Edits to a minibinder against a Chloroflexota ester cyclase

The target was an ester cyclase from a Chloroflexota bacterium, possibly a single domain of the protein.

Target sequence: MGDARAVVEEKVRLRNADDREGSAALFDERCELEGPGGLKFTGPDGWREMFDLWRAAFPDNALRNVVIRGAGDLCVEEARFVATHTGTLHTPTRVIPPTGSEVDLRYSIVHTVENGRITSFHLYFDQAEMLMQLGLMPLPAAAS

Starting binder sequence: LTKAEIFYLIMEYLKSVQAMEKAYKKIEKSKDGKDGGKLYRDMRKSYKRAAERAEAALEAALQ

Co-folded model of the target and the binder:
Amino acid sequence: MGDARAVVEEKVRLRNADDREGSAALFDERCELEGPGGLKFTGPDGWREMFDLWRAAFPDNALRNVVIRGAGDLCVEEARFVATHTGTLHTPTRVIPPTGSEVDLRYSIVHTVENGRITSFHLYFDQAEMLMQLGLMPLPAAAS
Amino acid sequence: LTKAEIFYLIMEYLKSVQAMEKAYKKIEKSKDGKDGGKLYRDMRKSYKRAAERAEAALEAALQ
């Protein structure tokens, strides 16, 4: 019943308001949440884990320049994740102690929405770009 | 990071482009779609930048 765009807009609003529980409530119990580097979570608890992962590493994070567009049950969210890396980032593939670096990372999320709940969530971002901004990867084209 | 890890990270992003592209094309064709072409072009620019980094990283590793 809900407009896929409206549900995702509400998720982003609640996420930017640091409303962990409000945003978690928008996820279907069996929603698969996937992302780069083996990120994989399920349902509202999975969203809470992902929320906590980013907040732990980037307590000041904000989603800026948010663009949300839908087509039927499909909804794409694109934005910039802006933050300072002041906590430890724990991912399935690596643990990155705080670097103090600022990041401004473009990301996309492809959602499906059914009956007013998010039923799939696929996060995409360039991990190499993130590591470069954190100062952990030399840029092959740094001389340009 | 090792050169293999850098290459893996870049290739993981490049491989994900196909799934994003399908979704972005559906958006472009919808009533919300007036920004869809821009979103798609912006995504393709990010992909091209990542591909250039992959080529540079591979060249550096082979020296």
């Amino acid at each position: 019943m809900g407009d896929a765009r409206a549900v995702v807009e509400e998720k982003v609003r609640l996420r930017n308001a640091d409303d962990r529980e409000g945003s978690a409530a928008l996820f279907d119990e069996r929603c698969e949440l996937e992302g780069p580097g083996g990120l994989k979570f399920t349902g509202p608890d999975g969203w809470r884990e992902m929320f906590d992962l980013w907040r732990a590493a980037f307590p000041d994070n904000a989603l800026r320049n948010v663009v949300i567009r839908g087509a039927g049950d499909l909804c794409v969210e694109e934005a910039r994740f802006v933050a300072t890396h002041t906590g430890t980032l724990h991912t399935p593939t690596r643990v990155i102690p705080p670097t103090g670096s600022e990041v401004d990372l473009r990301y996309s999320i492809v959602h499906t929405v059914e009956n007013g709940r998010i039923t799939s969530f696929h996060l995409y971002f360039d991990q190499a770009e993130m590591l470069m901004q954190l100062g952990l990867m030399p840029l092959p084209a740094a001389a340009s | 990071l090792t050169k293999a890890e850098i290459f893996y990270l870049i290739m993981e992003y490049l491989k994900s482009v196909q799934a994003m592209e399908k979704a972005y094309k559906k958006i472009e064709k919808s009533k919300d779609g007036k920004d869809g072409g821009k979103l798609y072009r912006d995504m393709r620019k990010s992909y091209k930048r990542a591909a250039e980094r992959a080529e540079a990283a591979l060249e550096a590793a082979l020296q």

All structures and effects on binding described here were inferred by computation, and none was observed experimentally.

Mutant 1 introduced I6V/E12D/A56Q into the starting design, the first parent. In the binder's first helix, I6 lay against target M137, and E12 hydrogen-bonded to target Q127 and the G37 backbone. In its second helix, A56 touched target P140. The mutant was predicted to bind more weakly and was discarded. It could not be placed reliably on the target. Shortening two interface side chains may have contributed, but the edits could not be separated.

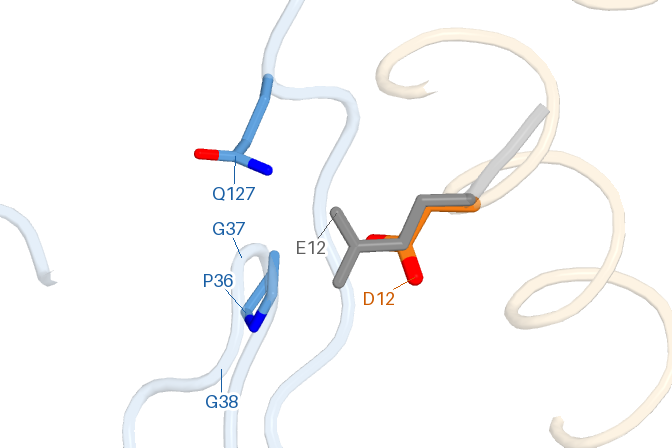
E12D near target P36, G37, G38 and Q127, with the old side chain in gray, the new one in orange and target residues in blue. Dashes in these pictures mark polar contacts in a single prediction; the description keeps to bonds found in a majority of the models.

Mutant 2 carried L9Y/I27Q/D35E. Binder L9 rested on target Q127, I27 covered target R69, G70, A71 and V76, and loop residue D35 formed a salt bridge with target R69. Predicted binding was weaker than the parent's, with no dependable binding mode. A polar glutamine may have suited the partly nonpolar site of I27 poorly, although either other edit could have been responsible.

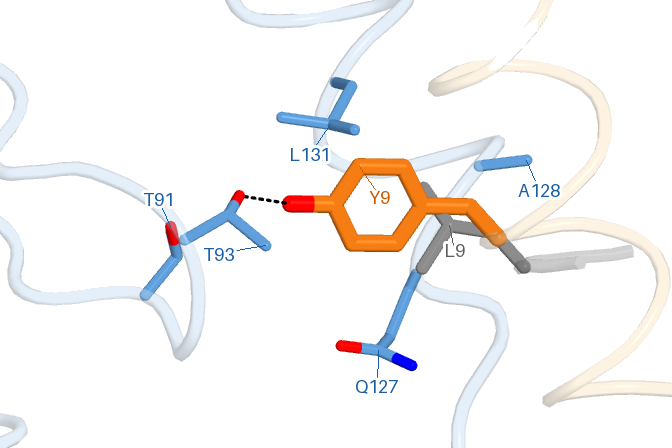
L9Y near target Q127, A128 and L131.

In mutant 3, L9I/S30L/D42E, binder L9 was again replaced beside target Q127. Loop residue S30 had touched target A71 and hydrogen-bonded to the G70 backbone, while D42 sat near the like charge of target E78. This mutant was predicted to bind far more weakly, and its position was uncertain. Leucine cannot supply serine's side-chain hydrogen bond, and glutamate preserves the repulsion, but neither explanation was tested alone.

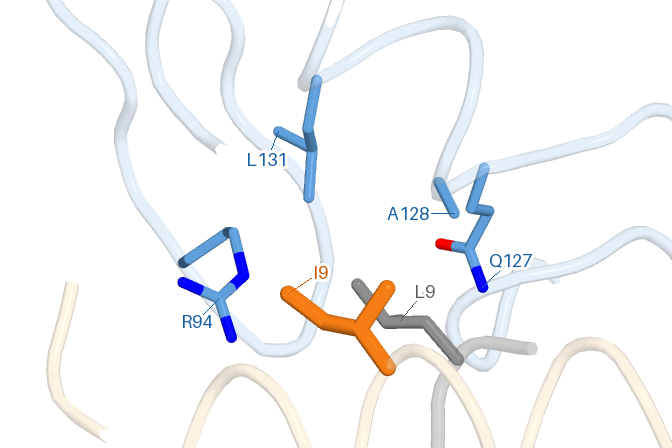
L9I near target R94, Q127, A128 and L131.

Mutant 4 made the single edit L1M at the binder's N-terminus, where leucine contacted target L131 and M137. It was predicted to bind more tightly and became the parent. Methionine kept only the M137 contact, while binder L9 gained one with target A128. The flexible, unbranched side chain perhaps let the first helix settle more closely.

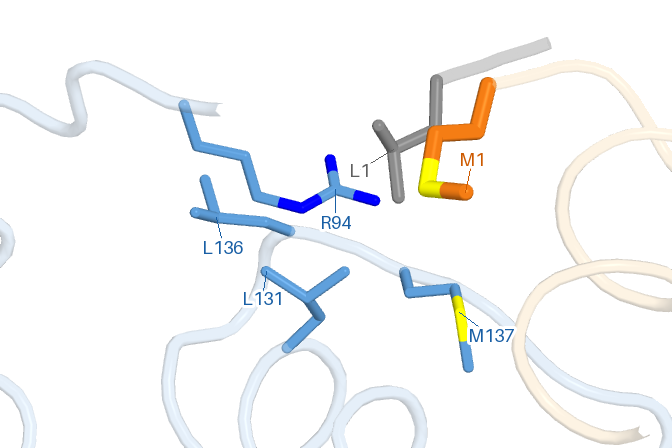
L1M near target R94, L131, L136 and M137.

Mutant 5 combined D35V/Y40W/Y47N. Binder D35 paired with target R69, whereas Y40 and Y47, in the second helix, had no persistent target partners. The prediction was for much weaker binding, and the parent was retained. No trustworthy complex emerged, so effects at the interface could not be distinguished from effects on the binder's own fold.

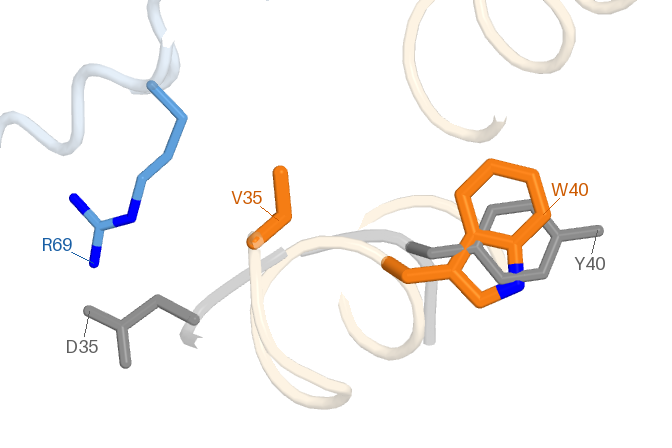
D35V and Y40W, shown with target R69.

Mutant 6 introduced S16G/A19E/A57W. Binder S16 lay against target Y124, A19 only grazed it, and A57 in the second helix made no lasting contact. With tighter binding predicted, this mutant became the parent. G16 largely withdrew from Y124, but E19 contacted it and formed a hydrogen bond. W57 spread across target M137, P138, L139 and P140, and binder A60 also reached P140. A broad indole ring plausibly suited this nonpolar loop, though the gain belonged to the edits as a group.

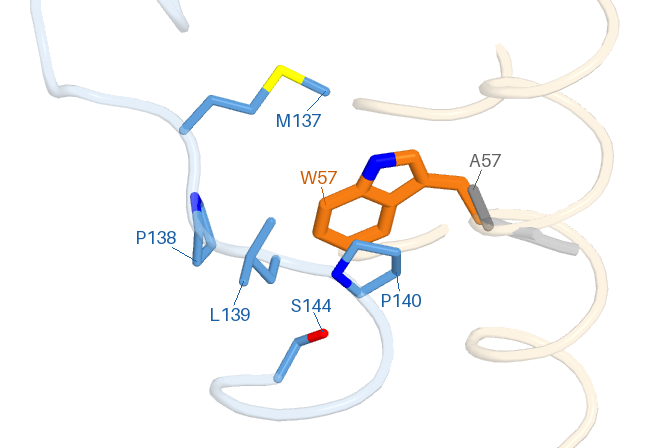
A57W near target M137, P138, L139, P140 and S144.

Mutant 7, E12T, replaced the binder glutamate that touched target P36 and hydrogen-bonded to Q127 and the G37 backbone. Predicted binding was essentially unchanged, and the parent stayed. The shorter threonine held no stable contact, and binder L9 lost target A128. The glutamate's hydrogen bonds apparently added little, perhaps because water could satisfy the same groups.

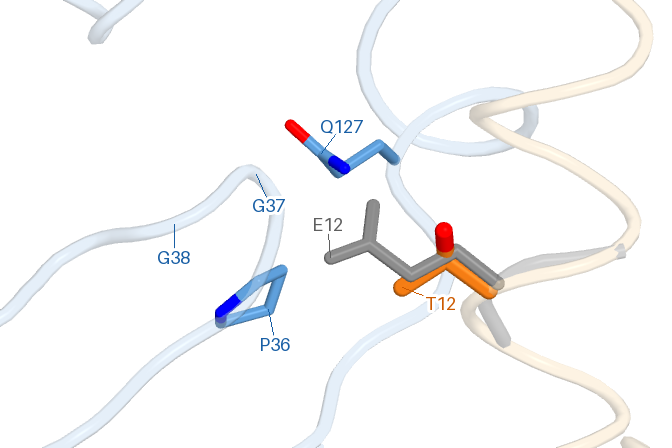
E12T near target P36, G37, G38 and Q127.

Mutant 8 carried M20L/D35V/Y40W. Binder M20 rested on target Y124, D35 formed its salt bridge with target R69, and Y40 had no regular partner. The mutant was predicted to bind far more tightly and became the parent. L20 now met target S108, V35 hydrogen-bonded to R69 through its own backbone, and W40 remained without a steady contact. Binder I27 exchanged target R69 for L74, while A23 lost L74 and Y24 lost its hydrogen bond to S108.

Leucine may have seated the helix better against the target's strands, but no edit was isolated. The salt bridge was evidently dispensable here. Since D35V/Y40W also appeared in mutant 5, suspicion for that loss shifted toward Y47N, although the parents differed.

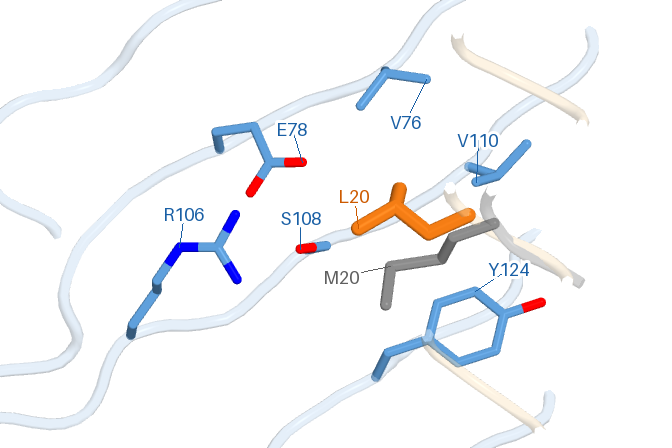
M20L near target V76, S108, V110 and Y124.

Mutant 9 placed A54R in the binder's second helix, at an alanine with no consistent target contact. Much weaker binding was predicted, without a credible placement on the target. Contacts offered no explanation, but a long, charged side chain may have disturbed packing within the binder.

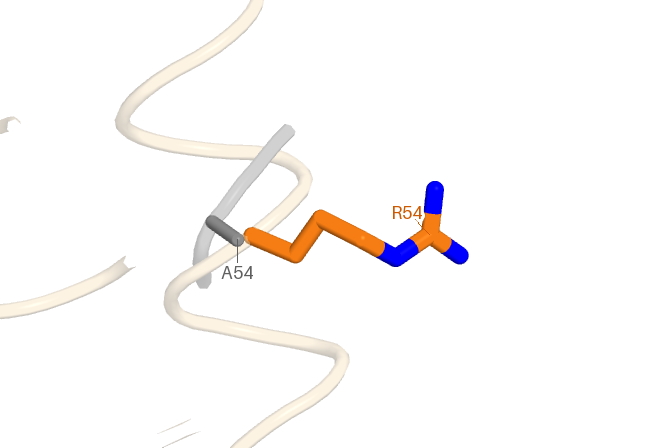
A54R laid onto the parent's pose, with no target residue near enough to draw.

In mutant 10, L20P/A23Y/G33N, the edits replaced binder L20 against target S108, A23 against target V110, and loop residue G33, which skimmed target G70 and A71. It was predicted to bind far more weakly, and no reliable complex was obtained. Proline tends to break helices and tyrosine could have crowded V110, so there was more than one plausible cause.

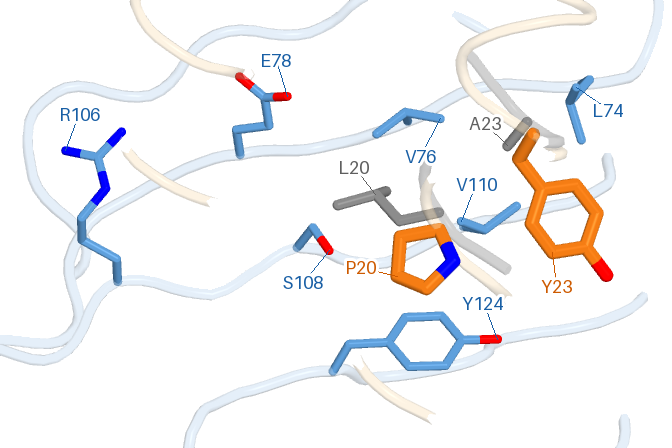
A23Y and L20P near target L74, V76, S108, V110 and Y124.

Mutant 11 changed only that lightly contacting loop glycine, with G33D. Predicted binding fell sharply. The aspartate found no stable partner, and distant contacts changed: binder K3 and W57 lost target A143, and I6 lost P138, although I27 regained R69. Glycine may have allowed a backbone turn that other residues adopt less easily, which would also fit the result with G33N.

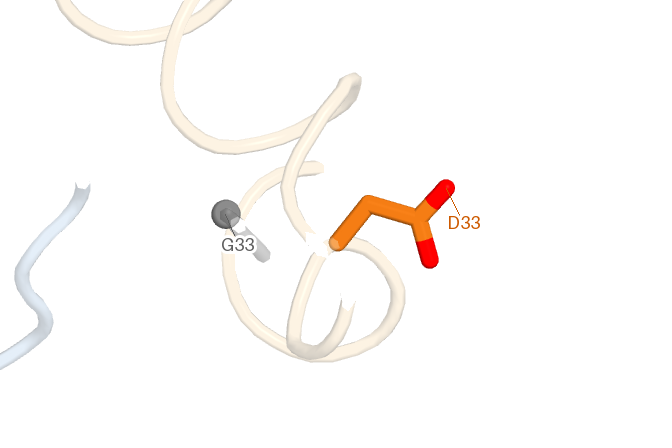
G33D with the old binder laid onto the new pose and no target residue near enough to draw.

Mutant 12, Y13F, removed the hydroxyl from a first-helix tyrosine lying on target F125 and D126. The mutant was predicted to bind much more weakly. Phenylalanine kept both contacts, while elsewhere some were gained and others lost, including binder R53 with target A128. The hydroxyl may have suited the polar surroundings of D126, but it had shown no hydrogen bond to the target, and the local contacts did not explain so large a loss.

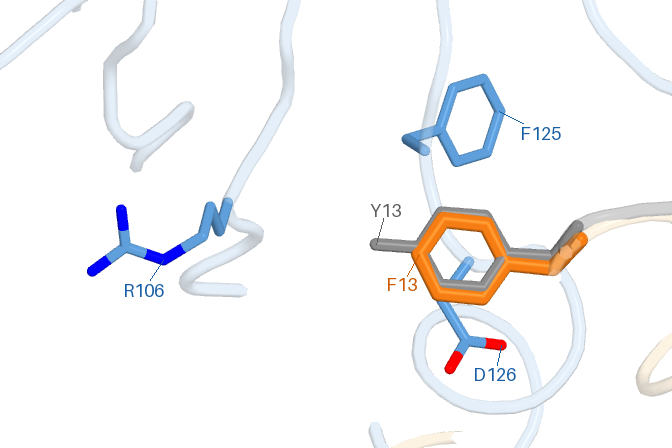
Y13F near target R106, F125 and D126.

Mutant 13 combined I10A/L20W/S30E. Binder I10 and S30 only brushed target A128 and A71, respectively, and L20 lay on target S108. Binding was predicted to be far weaker. A10 lost contact, E30 touched A71, and W20 covered target V76, S108 and V110, while binder M1, K3 and I6 each lost a partner. The bulky tryptophan might have displaced the helix, or the alanine might have loosened the binder's core.

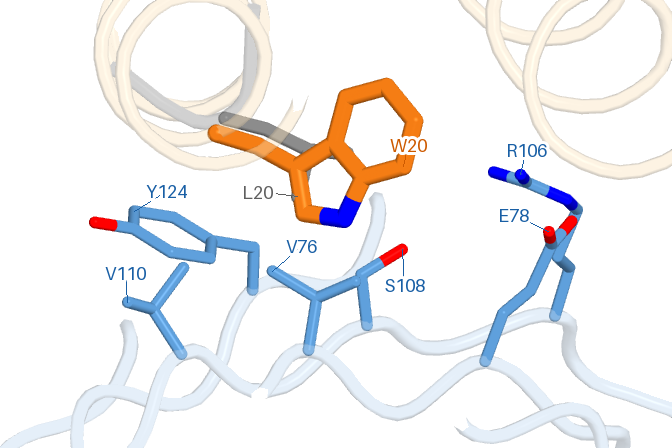
L20W near target V76, S108 and V110.

Mutant 14 carried K31D/M43N/Y47N. Binder K31, in the loop, and Y47 had no sustained target contacts, and M43 was marginally in touch with target R106. This mutant too was predicted to bind much more weakly. D31 remained unpaired, though N43 hydrogen-bonded to target E78 and N47 to R106. These bonds evidently did not offset the costs, which may have included removing two large side chains from the second helix.

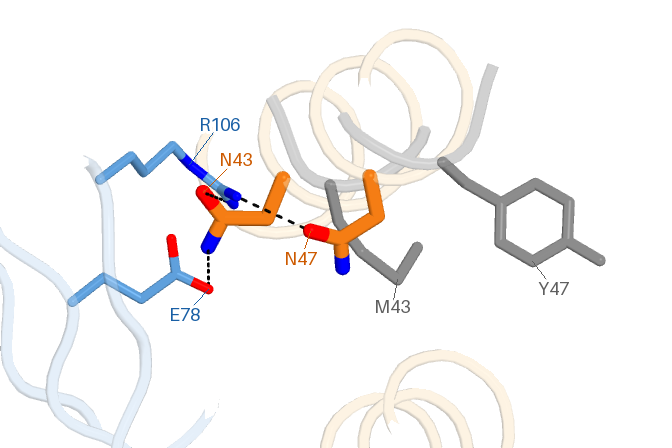
M43N and Y47N near target E78 and R106.

Mutant 15 tested A56Q alone, at a binder alanine that now only grazed target P140. It was predicted to bind about as tightly as the parent, which was kept. Glutamine made the same marginal contact, suggesting a tolerant edge position and making this edit a less likely cause of the loss in mutant 1.

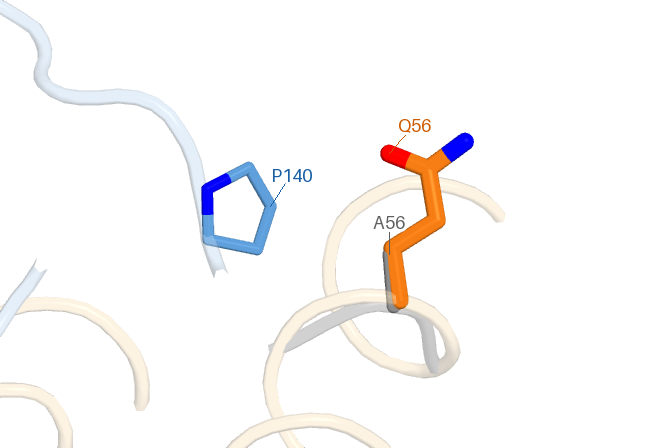
A56Q near target P140.

Mutant 16 isolated K31D, at the loop lysine without a steady target partner. The predicted weakening was large. Aspartate likewise found no partner, while binder K3 lost target A143, R53 moved from A128 to M132, and A60 lost P140. The charge reversal may have altered the loop, though the contacts did not establish this. The edit could by itself have accounted for the result of mutant 14.

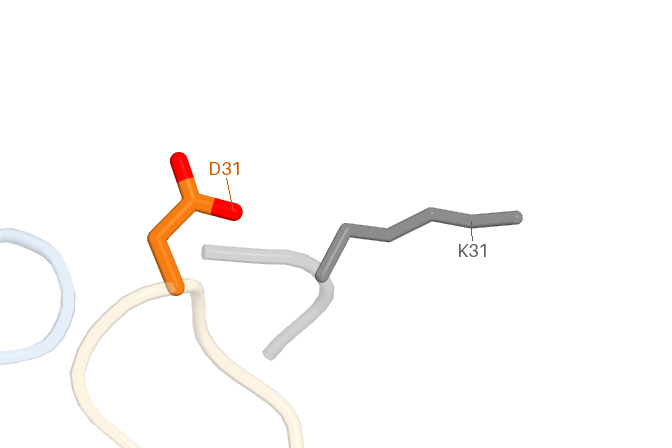
K31D with the old binder laid onto the new pose and no target residue near enough to draw.

Mutant 17 introduced Y13V/L39M/S46T. Binder Y13 lay on target F125 and D126, L39 lay on target V67 and E78, and S46 had no enduring contact. Far weaker binding was predicted, and the binder shifted on the target. M39 kept both partners and T46 just reached target R106, but V13 lost its contacts. Given the result with Y13F, removal of the tyrosine was the likeliest cause.

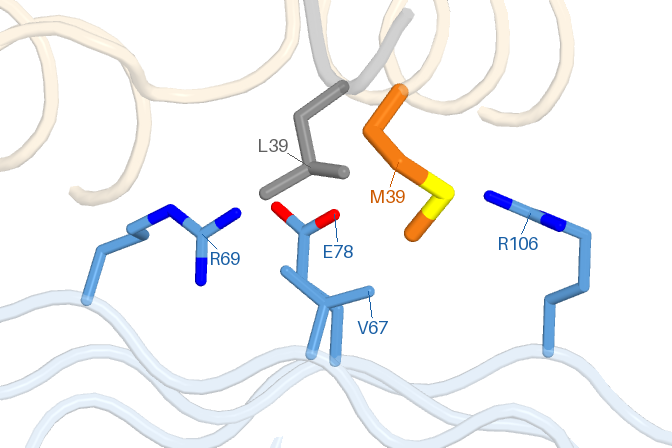
L39M near target V67, R69, E78 and R106.

Mutant 18, S46A, edited that same uncontacted serine in the binder's second helix. Predicted binding hardly changed, and the parent remained. Alanine only skimmed target R106, suggesting that the serine hydroxyl contributed little.

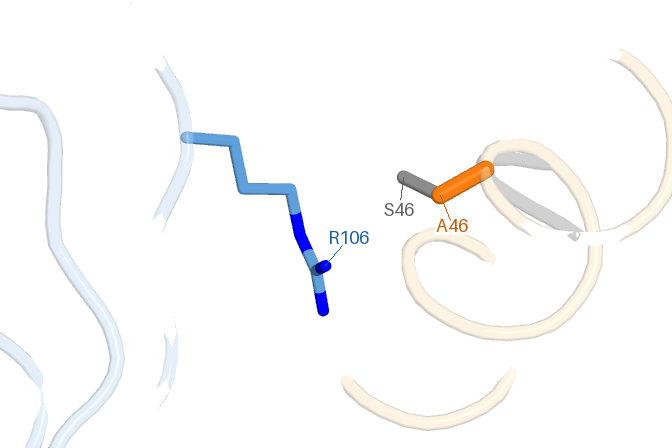
S46A near target R106.

The best design overall was mutant 8, which carried L1M/S16G/A19E/M20L/D35V/Y40W/A57W relative to the start. It was predicted to bind far more tightly than the starting design, with a confidently modelled interface.

Final binder sequence: MTKAEIFYLIMEYLKGVQELEKAYKKIEKSKDGKVGGKLWRDMRKSYKRAAERAEAWLEAALQ

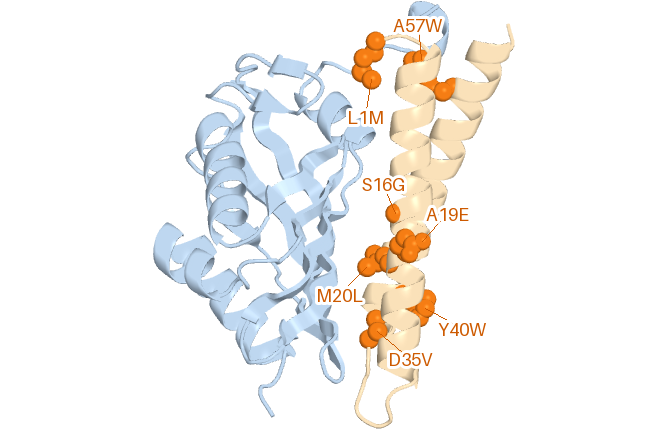
The final complex, with the target in pale blue, the binder in pale orange and side chains that differ from the start as orange spheres.

For this target, the predictions favored nonpolar coverage of two surfaces. On the target's strands, medium or small binder side chains fitted: L20 at S108, A23 at V110, I27 at L74 and V76, and L39 at V67. On the target's M137 to P140 loop, the favored design placed a large aromatic at binder position 57, flanked by I6 and A60. The evidence for L20 and W57 came from combined edits, whereas single edits supported methionine at position 1 and tyrosine, including its hydroxyl, at position 13 against target F125 and D126. Binder E19 rested on target Y124. Binder Y24 hydrogen-bonded to target E78, and R53 formed salt bridges with target D126 and E129, though neither was varied.

The predictions tolerated threonine at binder position 12, alanine at 46 and glutamine at 56, and did not require a salt bridge to target R69. They disfavored aspartate at binder positions 31 and 33 and arginine at 54, and, less certainly, proline or tryptophan at 20 and asparagine at 47. Overall, they favored filling the nonpolar surfaces while preserving the binder's K31, G33 and A54, even though these made little or no contact with the target.